# Fitting a minibinder to a bacterial helicase-related protein

The starting design was a minibinder of 74 residues that laid a helix and a three-stranded sheet against its target, a bacterial helicase-related protein or possibly one domain of it.

Target sequence: MFQLRDYQQASVDAVLAHFRKSDDSAVLVLPTGAGKSIVIAELARLARHPILVLAHVKELVEQNHQKFKDYGFESGVYAAGLGLKQYQLPVTFASVQSLSRNLEAFSGYYSLLVIDECHRVSEDDDSQYQQIIQHLKQQNPQLKVLGLTATPYRLDRGWIYQYHYHGYVRGSDQAWFKKLYL

Starting design: MRLDDFFDGALRAVDLGERLARRNGRVTVVFTGPFDDPDDPDEVLFSQFIFDFNPDGELFRFVPDLRRRRRRRR

The binder's first strand paired with a target strand, with binder T28, V30 and T32 making backbone hydrogen bonds to target S25, V27 and V29. The binder's helix ran from target Y161 and F177 past H119 to D126, which formed a salt bridge with binder R23. The other strands rested against the target around Y7 and Y181.

Every structure and every change in binding described here was computed by a predictive model, and none was measured.

## The tail, the helix and the paired strand

The first mutant, R69V, gave a predicted loss of binding, and the starting design was kept. In the binder's tail, R69 had formed a salt bridge with target D6, which valine cannot do. Losing that charge pair may have been the cause, but the mutant could not be placed reliably on the target.

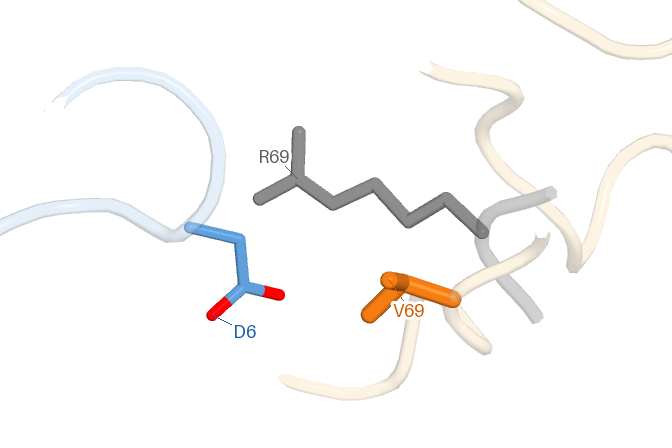
R69V is shown beside target D6, with the old side chain in gray, the new one in orange and the target in blue. Here and below, any dashes link polar atoms that lie close in one sampled model; the text counts only contacts that most of the models share.

With L11M+L16V, computed binding went down, and neither replacement was kept. On the binder's helix, L11 had touched target Y161 and F177, and L16 had touched target H119. Methionine is more flexible than leucine, while valine is shorter and less suited to a helix. Either could have loosened the fit, although the modelled complex was too uncertain to show how.

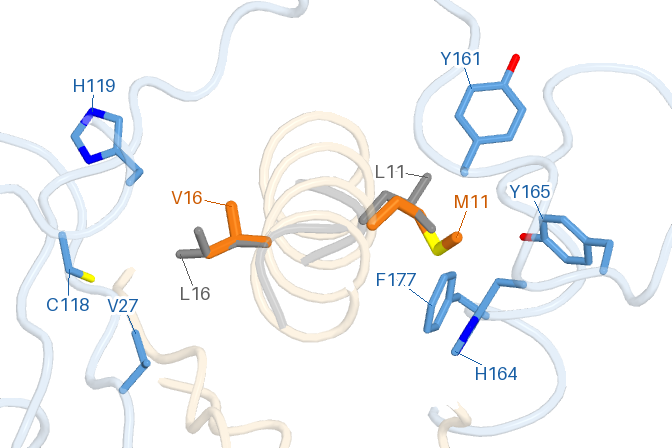
L11M+L16V is laid onto the earlier design's pose, near target H119, Y161 and F177.

D8A+V30I was computed to be favorable and became the best design so far. In the paired strand, I30 preserved valine's backbone hydrogen bonds and its contacts with target A14 and L28, and it also reached target V15. The extra methyl group plausibly filled this nonpolar site more fully. However, helix position 8 also moved from target L155 to D156, and the binder shifted and lost some contact with target Y181, so neither replacement can take sole credit.

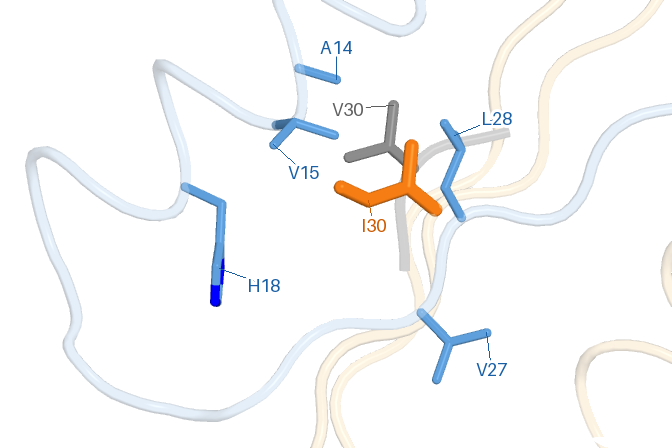
V30I is shown among target A14, V15, H18, V27 and L28.

Predicted binding was much weaker for T28V+I30A+R74K, which was discarded. Binder T28 had lain against target H18 and A26, whereas R74 in the tail had no steady partner. No dependable complex emerged. A likely contributor was A30, too short to fill the space beside target A14, V15 and L28, though its effect was not isolated.

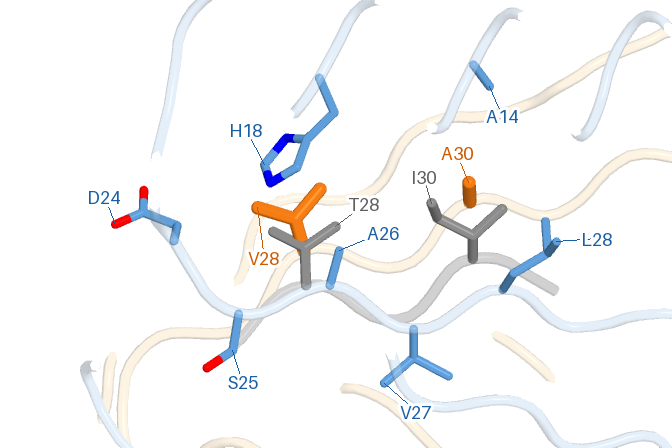
T28V+I30A is shown with target A14, H18, A26 and L28.

## The helix face

L3K+A13P brought a large predicted loss and was set aside. Binder L3 had made no lasting contact, but A13 had sat against target V29. The mutant's position on the target was unresolved. Proline lacks the backbone NH needed for a helical hydrogen bond, so a distorted helix is a reasonable suspicion.

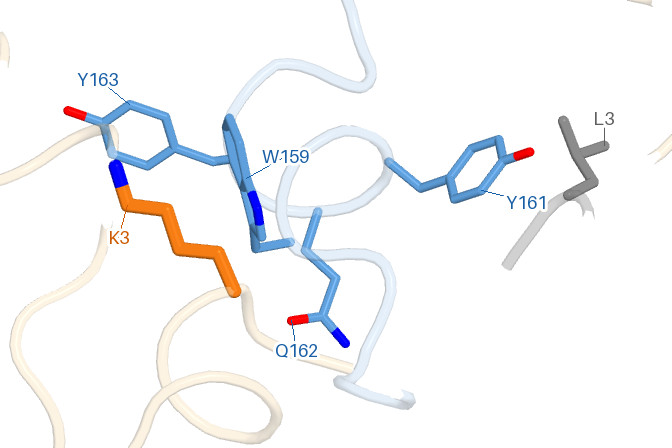
L3K is laid onto the earlier design's pose, beside target W159, Y161, Q162 and Y163.

R12K+E58Q left computed binding about the same, so the best design so far stood. Binder R12 had touched target T151 while lying close to the positive charge of target R154. In a shifted pose, K12 met target W159 instead. Position 58, on the third strand, had no steady contact in either form.

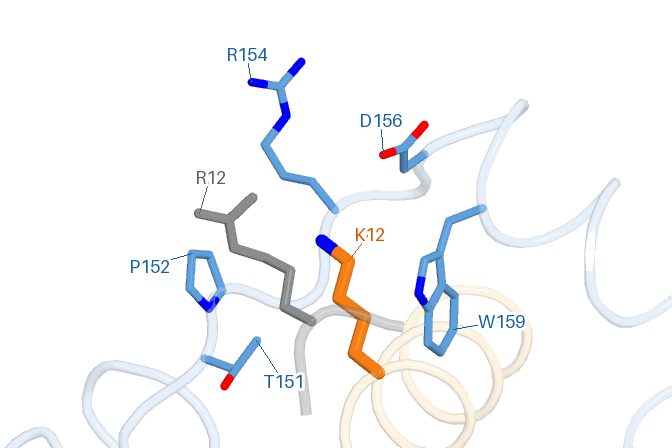
R12K is shown with target T151, R154 and W159.

For L11Y+F31Y, the modelled interaction was essentially unchanged, and the pair was not adopted. Binder L11, by then resting against target W159, gave way to a tyrosine that reached target Y161, D173 and F177 as the pose moved. Either ring at strand position 31 touched target V29. More bulk at position 11 apparently just traded contacts.

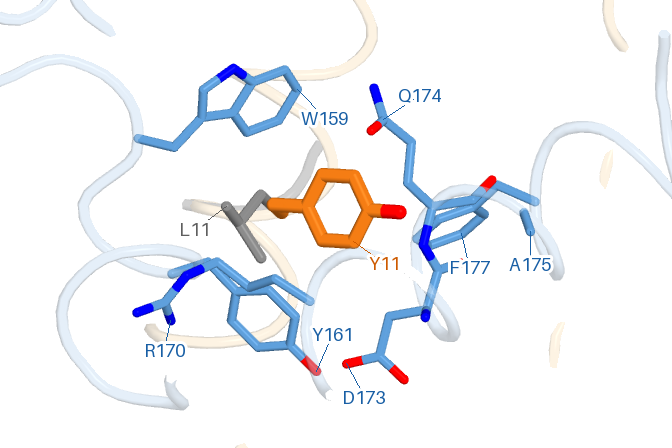
L11Y is shown near target W159, Y161, D173 and F177, with the old binder laid onto the new pose.

L11D+F35Y produced a predicted gain, and both replacements were carried forward. Where leucine had simply leaned on target W159, D11 formed hydrogen bonds to the backbone of target G158, W159, I160 and Y161 in an adjusted pose. These residues lie at the start of a target helix, where exposed NH groups suit a short, negatively charged side chain. Such helix capping is the likeliest explanation, since Y35 on the first strand made no steady contact, but the two replacements were not tested separately.

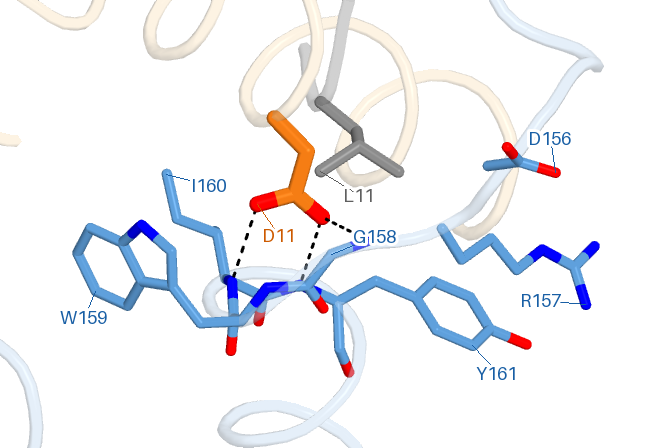
L11D is shown against the target segment from D156 to Y161.

## The helix ends and the neighboring strands

With M1Y+R23H+R26T, computed binding went down sharply, and the mutant was dropped. At the end of the binder's helix, R23 had bonded to the backbone of target V121 and paired with target D126. The shorter, mostly neutral histidine did neither, and binder N24 also lost its hydrogen bond to D126 as the pose shifted. In the binder's loops, T26 gave up the salt bridge to target D24, and Y1 only grazed target Y7, whereas methionine had met target P31 and Y153. Together these losses suggest that the acidic target residues were important anchors.

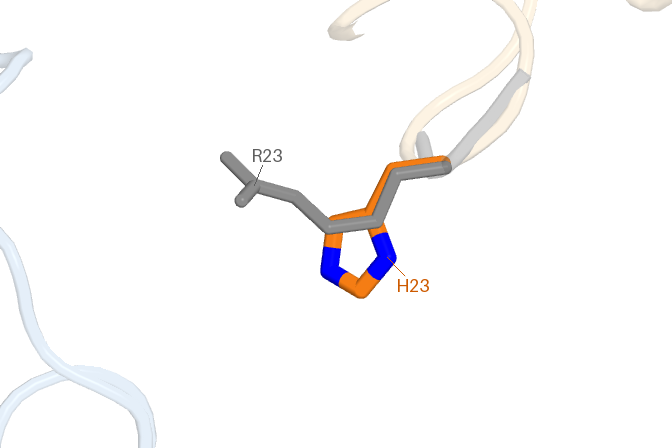
R23H is shown with the old binder laid onto the new pose and no target residue close enough to draw.

D5N+F7L+A8V made the modelled interaction stronger and became the best design so far. All three lay early in the binder's helix. N5 settled against target Y153, which aspartate had only brushed, and V8 reached target Y161 where alanine had lacked a partner. L7 met target Y165 and Y181 in place of phenylalanine's contacts with target I160, Y161, H164 and F177. Redistributing nonpolar bulk may have suited this aromatic surface, though the individual contributions are unknown.

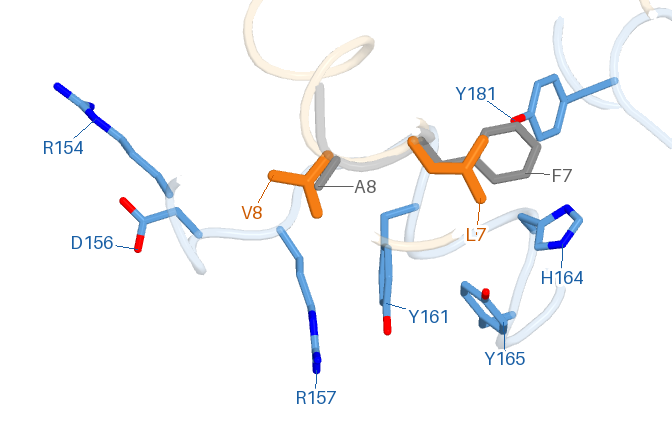
F7L+A8V is shown with target Y161, H164, Y165 and Y181.

R12E+R19Y+Q48L was computed to be strongly unfavorable and was not kept. R19 on the binder's helix had hydrogen-bonded to the backbone of target H119, and Q48 on its second strand to that of target A10. Leucine's side chain cannot make such a bond, and tyrosine has a very different geometry from arginine. These changes may have outweighed any benefit of reversing the charge near target R154, but there was no trustworthy structure to check.

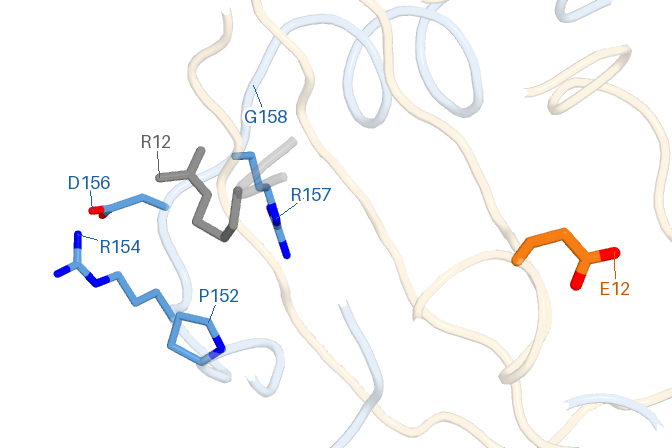
R12E is laid onto the earlier design's pose, near target P152, R154, D156 and R157.

L16R+F31Y+F46L led to much weaker predicted binding and was discarded. Binder L16 had contacted target H119, F31 had contacted target V29, and F46 on the second strand had covered target D6, Y7 and A10. The mutant found no well-defined placement. Because F31Y had been tolerated in another combination, suspicion falls more on partly burying a charge at position 16 or removing the ring at position 46.

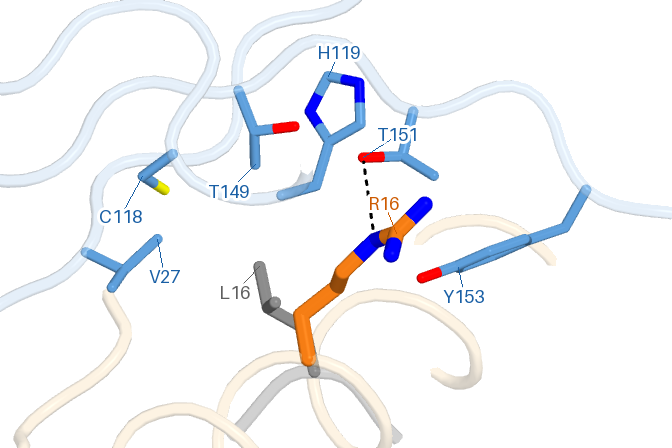
L16R is shown among target V27, H119, T149 and T151.

Computed binding went up with D4E+L59I, and both replacements were retained. Near the start of the binder's helix, D4 had lacked a steady contact, whereas the longer glutamate reached target Y161 and Y165. On the third strand, I59 touched target W176 just as leucine had. The added reach may have helped, but there were indirect changes too: binder L3 met target H164, V8 met target R157, and R12 bonded to the backbone of target D156 while escaping the charge of target R154.

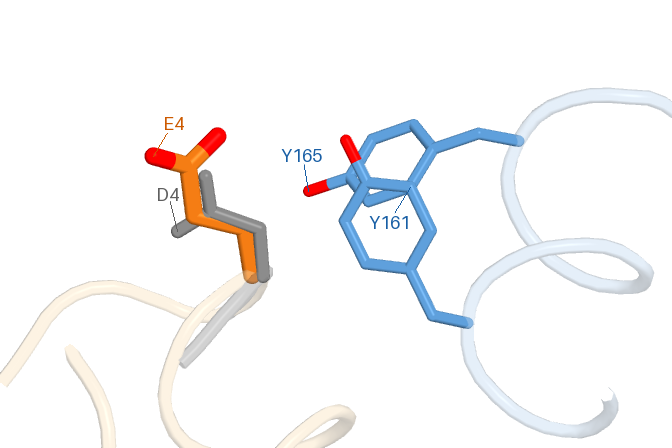
D4E is shown beside target Y161 and Y165.

## The surface around target V29 and P152

A13S+T32V+P34A gave a large predicted loss and was left behind. Binder A13 had faced target V29, while T32 and P34 on the first strand had both touched target Y7. Serine put a hydroxyl at a nonpolar contact, valine removed one from the paired strand, and alanine took away proline's rigidity. With the complex poorly defined, the contacts could not tell these possibilities apart.

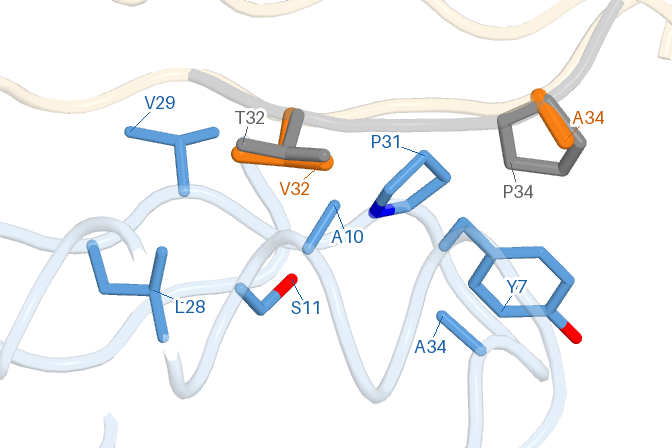
T32V+P34A is shown with target Y7, S11, V29 and P31.

The single replacement R12A made predicted binding stronger and joined the best design so far. Arginine had touched target R154 and D156, and alanine nestled against target P152 and R154 instead. Although the hydrogen bond to D156 disappeared, target R154 gained a contact with binder D11 and a salt bridge with binder D15. Removing a long, positive side chain seems to have freed R154 to engage these acidic neighbors. Elsewhere, binder I59 reached target L180, and binder A13 eased away from target V29.

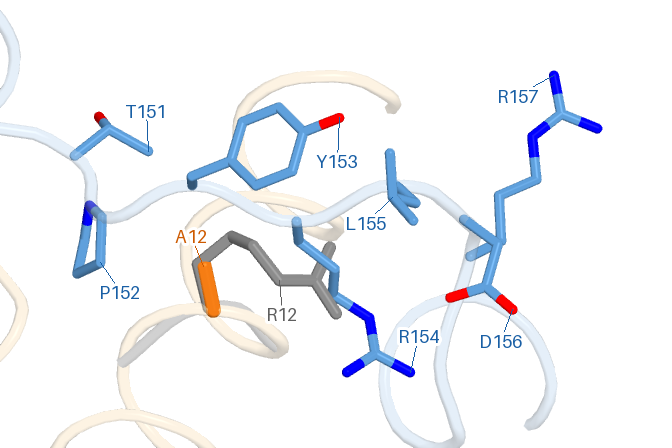
R12A is shown with target P152, R154 and D156.

With A12V, the modelled interaction got much weaker, so alanine stayed. Valine touched target T151 rather than P152 and R154. Along the helix, binder E4, V8 and D11 lost their respective contacts with target Y161, R157 and R154, and new contacts at target V29 and W176 did not compensate. Size alone is an unlikely cause, because arginine and lysine had been accommodated here. Valine branches right beside the backbone and probably could not bend out of the way as they could.

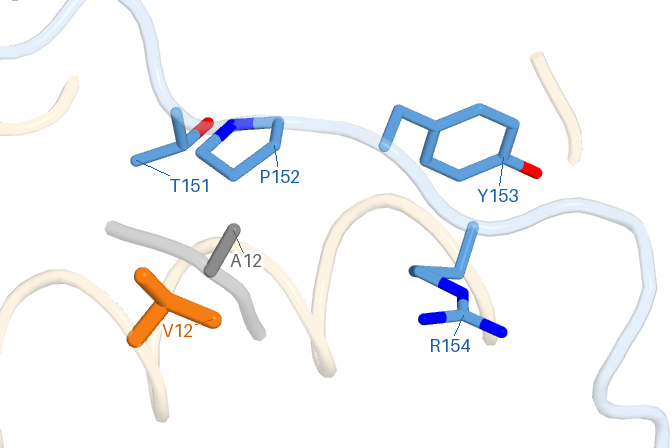
A12V is shown beside target T151, P152, Y153 and R154.

A13G was computed to be highly unfavorable and was not adopted. Binder A13 had by then only skimmed target V29, yet the glycine mutant could not be positioned with any certainty. So faint a contact does not explain the loss. Glycine's flexibility may instead have destabilized the binder's helix.

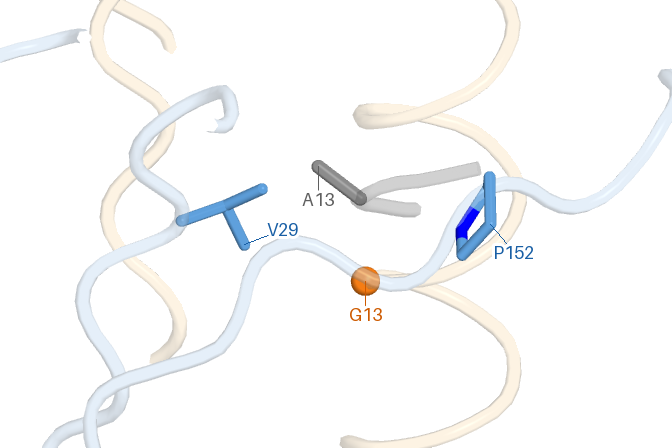
A13G is shown with target V29 and P152.

## The whole interface

The best design overall was the one obtained with R12A. Relative to the start it carried D4E+D5N+F7L+D8V+L11D+R12A+V30I+F35Y+L59I. Its predicted binding was far stronger, and its interface was modelled with confidence.

Final design: MRLENFLVGADAAVDLGERLARRNGRVTVIFTGPYDDPDDPDEVLFSQFIFDFNPDGEIFRFVPDLRRRRRRRR

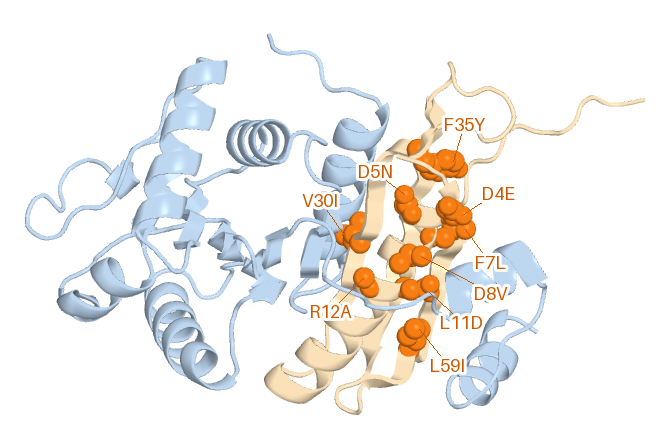
The final complex is shown with the target in pale blue, the binder in pale orange and the side chains that differ from the start as orange spheres.

Against this target, the predictions favor a binder strand that pairs with target S25 to V29 through positions 28, 30 and 32, with a substantial nonpolar side chain such as isoleucine at position 30. On the binder's helix they favor aspartate at position 11 to cap the target backbone from G158 to Y161, and alanine at position 12, which appears to let binder D15 pair with target R154. Alanine is also preferred at position 13.

Around this core, the favored arrangement sets binder E4, L7 and V8 against the aromatic patch at target Y161 and Y165. It keeps nonpolar L16 beside target H119 and aromatic F46 beside target Y7. It also retains R19 and Q48 as hydrogen-bond donors to the target backbone, and R23 and R26 as positive partners for target D126 and D24. Most of these preferences rest on combined replacements and are therefore tentative.

The clearest things to avoid, each a large predicted loss on its own, are valine at binder position 12 and glycine at position 13. With less certainty, the predictions also argue against proline within the helix, a charge at position 16, a small residue at position 30, and removal of the arginines that meet the target's acidic residues.